Designing a minibinder against bacterial thiopurine S-methyltransferase

An arginine on a strand of bacterial thiopurine S-methyltransferase marks this site, offering a positive charge and a long stalk for packing. Our binder is a helical protein of 81 residues. Every structure and outcome here is a computed prediction, untested by experiment.

Target: MNWEECYQKKEVFWNKGRPSPPLQQYLERYPVRGRALVPGCGHGHEVALAVEHGLDAVGLDLAPTAIAEARALYPKLAARFVVGDLFNPPAALRSAFDIVLEHTCLSGLHPTLRADYRRGIDLTLRPGGLLIGVWFIDPQLAPGEQGPPFAFPVSGLTALFADGYEIVHDSVPDVSFDKRAGRERVRVLRRAG

Starting binder: NMITEKEVRELLKELGLSEEQQDEAVEVLREFKREHPDGTEEDLQEFLAEKSSEAYDSGENKDLPGMLTNVAIEVEQRIKQ

A model of the two together, with the target as the first chain:
């Protein structure tokens, strides 16, 4: 999927105009501190949410249009948004984060790129840091559709991070955007080290 | 070609940052030139990453870490060209 093309065409149906309700609920219940990366940040709603909760958040997206629109939506946070590639992160972002906040970045990636996603997380998240994810498990694709969002069963999520990460929280959220109820998993992983 | 103070200001201005914010980032560039007069663009990139981390740890200027990260990314792109 060419995400820049999607933003230019306004085909951004995953963007609900506000931050993820399960992520907001998690951060309210389990305060965290530190520097946070939001990969695939899109329009920046989760960056804004993180800042609201006291995190030093950086939003990263490969799509320049998404970043330009995020800066327009959140002008006071403009310096927090960067155009870049999670798979080959800029040196300034490597081993720089205590927290990675995941919402709809992985589900937007073709399954063949999941190992590259894991590598990008490993390159940016410090040992001992937390990967806090709202993982989109069941996209309810129409017959013949492959994605995005791509189907990603819980067993696949477990396998992707089996080596080097420990599950420290795992729940089915009781809040969600309309039409996402029952399709998401809140799973938090601590990087070994 | 090493990124100039003018180019840093233009980058940050395009991001919507104030002249005062631009001054803060330019001062880090000036500090690099004083401490590393023979420094390479690769040395500058490393210095910016270190200063971003220090700015984060101090907590005194919430915008400085992000500004320095954006400059470091621009420097990295120039190195690749």
């Amino acid at each position: 999927m060419n995400w820049e093309e999607c933003y230019q065409k306004k085909e951004v149906f995953w963007n609900k105009g506000r931050p993820s309700p399960p992520l907001q609920q998690y951060l309210e219940r389990y305060p965290v501190r530190g520097r946070a990366l939001v990969p695939g940040c899109g329009h920046g709603h989760e960056v804004a949410l993180a800042v609201e909760h006291g995190l030093d958040a950086v939003g990263l997206d490969l799509a320049p249009t998404a970043i330009a629109e995020a800066r327009a939506l959140y002008p006071k946070l403009a310096a927090r948004f960067v155009v870049g590639d999670l798979f080959n992160p800029p040196a300034a972002l490597r081993s720089a984060f205590d927290i990675v906040l995941e919402h709809t970045c992985l589900s937007g990636l073709h399954p063949t790129l999941r190992a590259d996603y894991r590598r990008g997380i490993d390159l940016t998240l410090r040992p001992g840091g937390l990967l806090i994810g709202v993982w989109f498990i069941d996209p309810q694709l129409a017959p013949g559709e492959q994605g995005p969002p791509f189907a990603f069963p819980v067993s696949g999520l477990t396998a992707l991070f089996a080596d080097g990460y420990e599950i420290v929280h795992d729940s089915v959220p009781d809040v969600s955007f309309d039409k996402r109820a029952g399709r998401e998993r809140v799973r938090v992983l601590r990087r070994a080290g | 070609n090493m990124i100039t103070e003018k180019e840093v200001r233009e980058l940050l201005k395009e991001l919507g940052l104030s002249e005062e914010q631009q001054d803060e980032a330019v001062e880090v560039l000036r500090e690099f030139k004083r401490e590393h007069p023979d420094g390479t663009e690769e040395d500058l990139q490393e210095f910016l990453a270190e200063k971003s981390s220090e700015a984060y740890d101090s907590g005194e200027n919430k915008d400085l870490p992000g500004m320095l990260t954006n400059v470091a990314i621009e420097v990295e792109q120039r190195i690749k060209q």

That arginine is the target's R35, initially met by the binder's S52, Y56 and T69. Each step is compared with the parent sequence, the best design so far.

What does L17R do to a binder loop leucine resting on the target's A79? Predicted binding is sharply reduced. No reliable pose emerges, perhaps because the new charge sits near the target's R80.

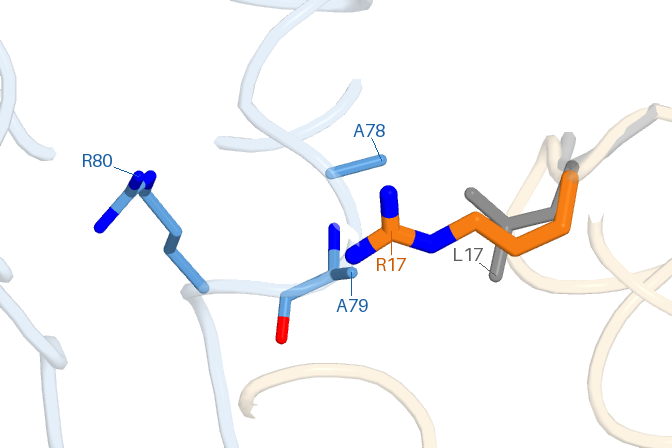
L17R overlaid on the parent pose near target A78, A79 and R80, with the old side chain gray, the new orange and the target blue. Here and below, any dashes link polar atoms that lie close in one sampled model; the text follows the consensus of the predictions, so the two can differ.

What about L17N, a neutral replacement for the same leucine beside target A79? It too is far inferior by the score. The binder cannot be placed with confidence, so positive charge cannot explain both losses.

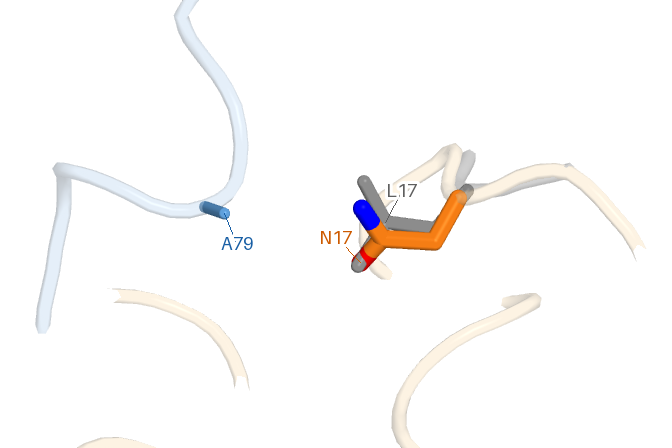
L17N overlaid on the parent pose beside target A79.

In the binder's fourth helix, I73 lies against the target's V82 and P90. How does I73M fare? The modelled interaction gets much weaker, and the pose becomes uncertain. Methionine may be too long for this patch.

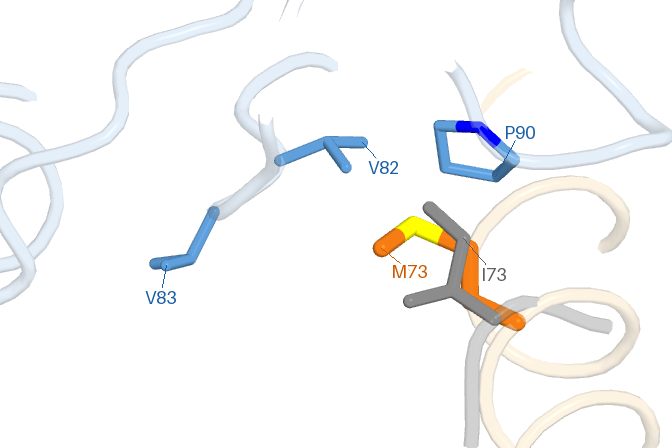
I73M with target V82, V83 and P90.

Binder E76, one turn along, touches target P90 and hydrogen-bonds to the backbone of A91. What follows from the charge reversal E76K? It is expected to hurt badly. No dependable pose remains, plausibly because lysine cannot accept that hydrogen bond.

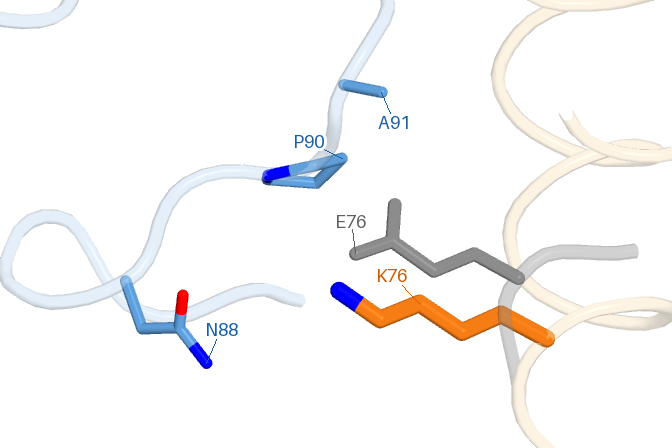
E76K with target N88, P90 and A91.

What if L17E+I73M changes both the contact with target A79 and the one with V82 and P90? Predicted binding falls steeply, again without a trustworthy pose. Since I73M does that alone, we learn little about the glutamate.

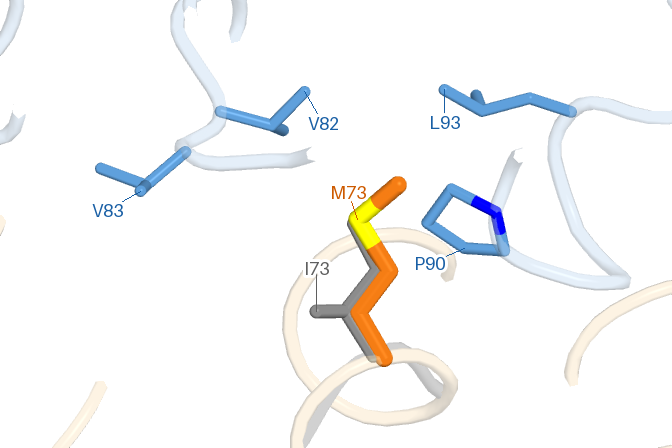
I73M in the double variant, overlaid on the parent pose near target V82, P90 and L93.

Binder S53, in the third helix, only grazes target R126, while I73 covers V82 and P90. Where does S53Q+I73V take us? The pair is superior by the score and becomes the parent sequence. Q53 hydrogen-bonds to the target's R35 and R126, and V73 keeps the isoleucine's partners. Glutamine's reach is a plausible cause, but neither substitution is tested alone.

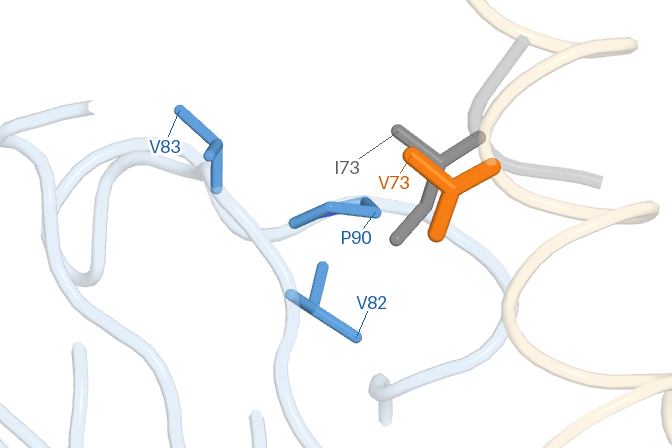
I73V with target V82, V83 and P90.

The binder's Y56, also in the third helix, leans on the target's G34, R35 and D56. What comes of Y56H? Predicted binding is improved, and we keep it. The smaller ring retains those neighbors and adds a hydrogen bond to target D56, which probably accounts for the gain.

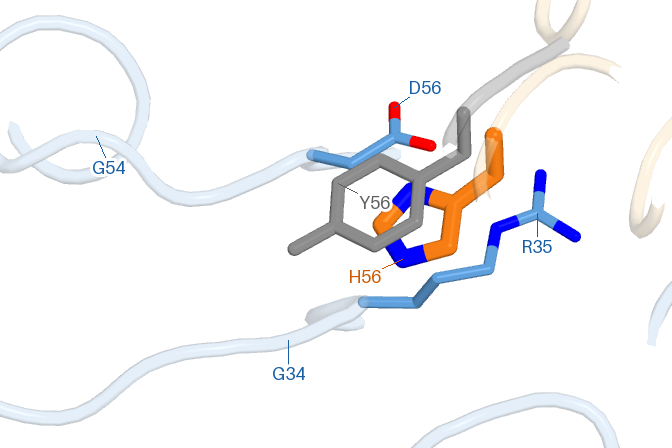
Y56H with target G34, R35 and D56.

Binder L17 now only brushes target A79. What does L17E do by itself? The modelled interaction gets stronger, so E17 joins the parent sequence. It scarcely meets A79 either, but binder L15 gains target A78 and A79, and binder N70 trades its hydrogen bond to R71 for one to the F81 backbone. Nearby target arginines might favor an acid over arginine or asparagine, though no direct contact shows this.

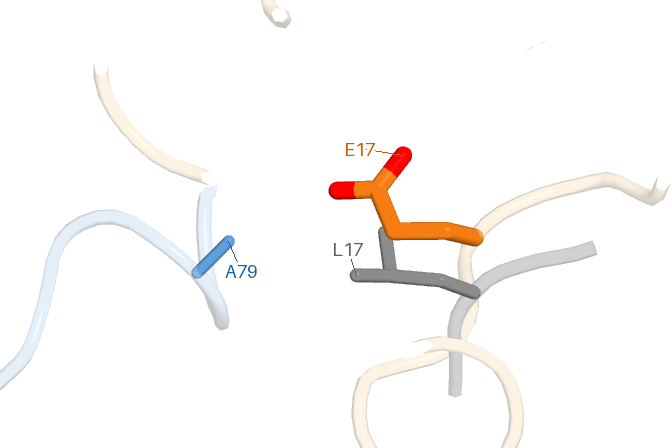
L17E beside target A79.

In the binder's first helix, L15 nestles against target R71, A78 and A79. Does L15M change anything? Predicted binding drops a long way. Methionine misses A78, and although binder N70 regains R71, contacts with target G34, R80 and V82 disappear. Leucine's branched shape may seat the whole binder better.

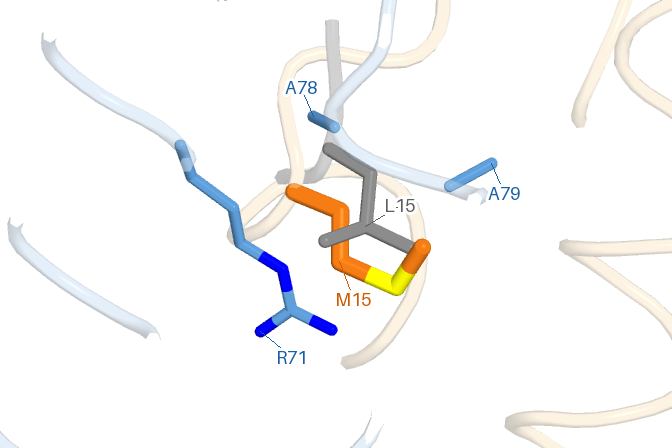
L15M with target R71, A78 and A79.

Binder H56 sits against target G34, R35 and D56, hydrogen-bonding to the aspartate. How does H56K compare? It is far inferior by the score, with no credible pose. Tyrosine and histidine both supply a ring, whereas lysine brings a flexible chain and a charge that R35 may repel.

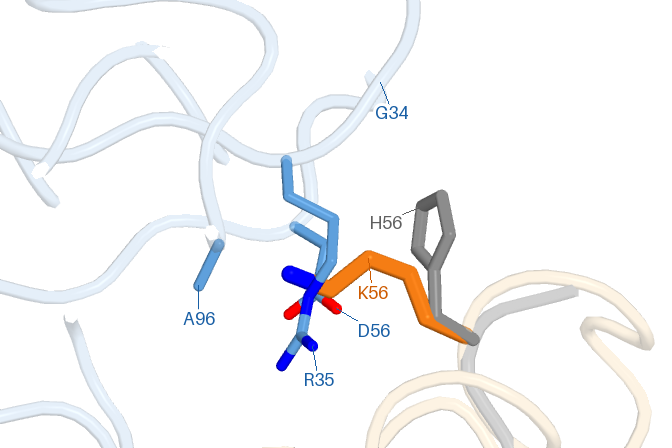
H56K overlaid on the parent pose near target G34, R35 and D56.

Binder T69, in the fourth helix, now makes only glancing contact with target R35, A92 and L93. What is the effect of T69M? It is expected to help and is carried forward. Methionine settles against the target's V58, A92, L93 and F97, apparently filling a hydrophobic pocket beyond threonine's reach.

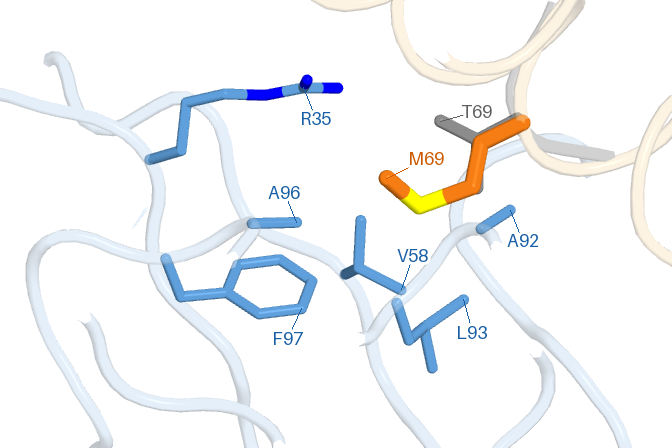
T69M with target V58, A92, L93 and F97.

Binder Q53 currently hydrogen-bonds to target R126. What happens with Q53L? The modelled interaction weakens greatly. Leucine hardly reaches R35 or R126 and cannot accept a hydrogen bond, suggesting that this position needs both length and a polar tip.

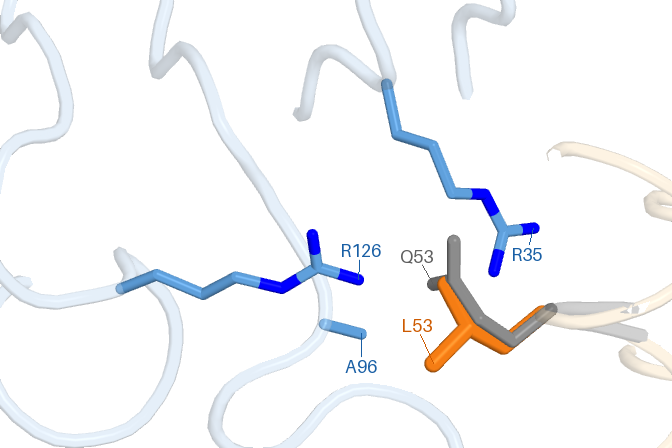
Q53L with target R35, A96 and R126.

And L15A, which shortens the binder leucine lying on target R71, A78 and A79? Predicted binding is reduced. Alanine just skims R71 and A78, and binder M69 loses target A92. As with methionine, an imperfect fit here seems to disturb distant contacts.

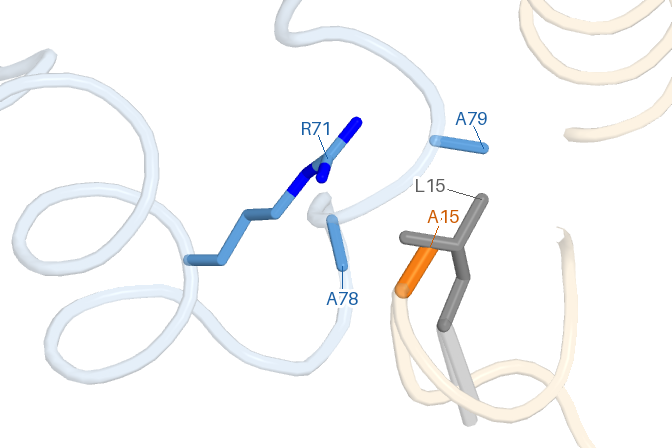
L15A with target R71, A78 and A79.

Binder E76 still holds target P90 and the A91 backbone, while binder K80 lightly touches N88. What does E76L+K80R bring? The pair is expected to hurt considerably. The binder shifts, neither new residue finds a lasting partner, and contacts with target G34, A78 and R80 go. Losing glutamate's hydrogen bond would fit E76K too, but K80R may share the blame.

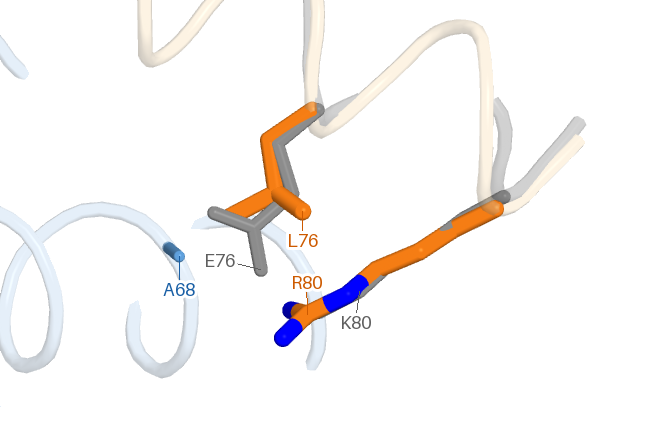
E76L+K80R near target A68, with the old binder overlaid on the new pose.

In the fourth helix, binder G66 is in faint contact with target A79, and M69 occupies the pocket of V58, A92, L93 and F97. How does G66L+M69L fare? By the score it is much inferior. L66 meets target R80, but L69 keeps only L93, while binder L15 loses R71 and A78 and H56 loses G34. A less filled pocket or crowding at position 66 could be responsible.

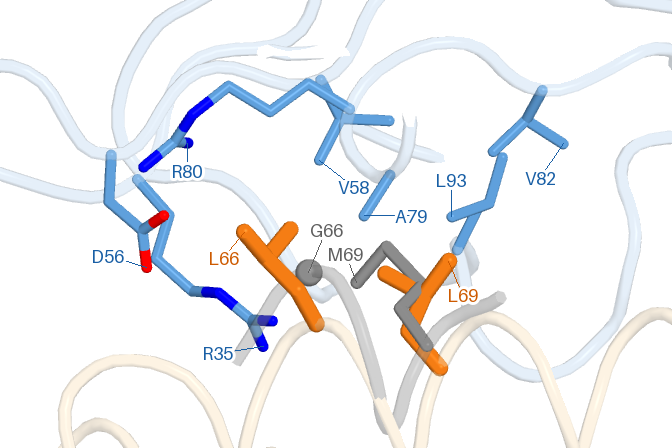
G66L+M69L with target V58, A79, R80 and L93.

Binder S52, in the third helix, hydrogen-bonds to target R35. What does S52Y make of that position? Predicted binding is greatly reduced, and no convincing pose is found. The ring probably lacks room where serine fits.

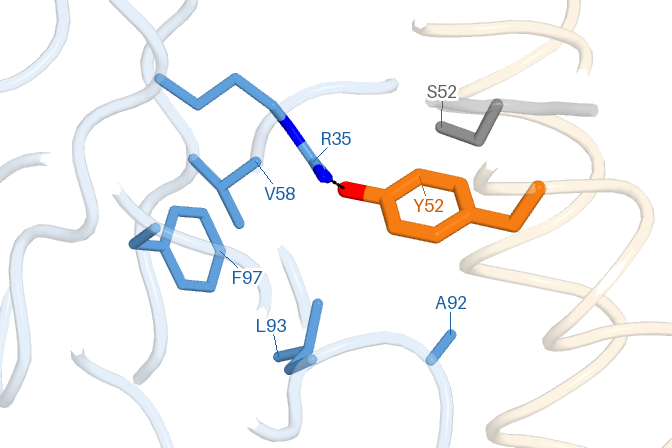
S52Y with target R35, V58, A92, L93 and F97.

The best design therefore carries L17E+S53Q+Y56H+T69M+I73V. It is far superior to the start by the score, and its interface is predicted with confidence.

Final binder: NMITEKEVRELLKELGESEEQQDEAVEVLREFKREHPDGTEEDLQEFLAEKSQEAHDSGENKDLPGMLMNVAVEVEQRIKQ

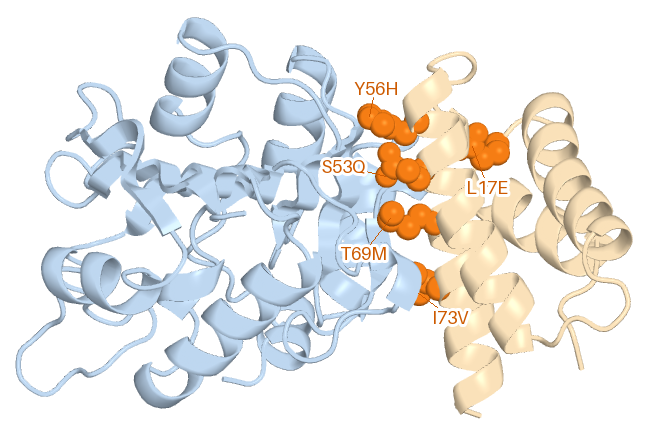
The final complex, with the target pale blue, the binder pale orange and the substituted side chains as orange spheres.

So what does this target want? The predictions favor closely fitted hydrophobic side chains: methionine at binder position 69 in the pocket of V58, A92, L93 and F97, a compact branched residue at 73 on V82 and P90, and leucine at 15 against R71, A78 and A79.

Around these they favor polar partners: a small serine at 52 for target R35, glutamine at 53 for R126, histidine at 56 for D56, and glutamate at 76 for the A91 backbone. Binder N70 also hydrogen-bonds to the backbone of A79 and F81, though it is never varied. Glutamate is preferred at 17 despite making little contact.

The predictions argue against positive charge at binder positions 17, 56 and 76, asparagine at 17, a bulky ring at 52, leucine at 53 and alanine at 15. Methionine suits the pocket at 69 but is disfavored at 15 and 73, so shape appears to matter as much as hydrophobicity.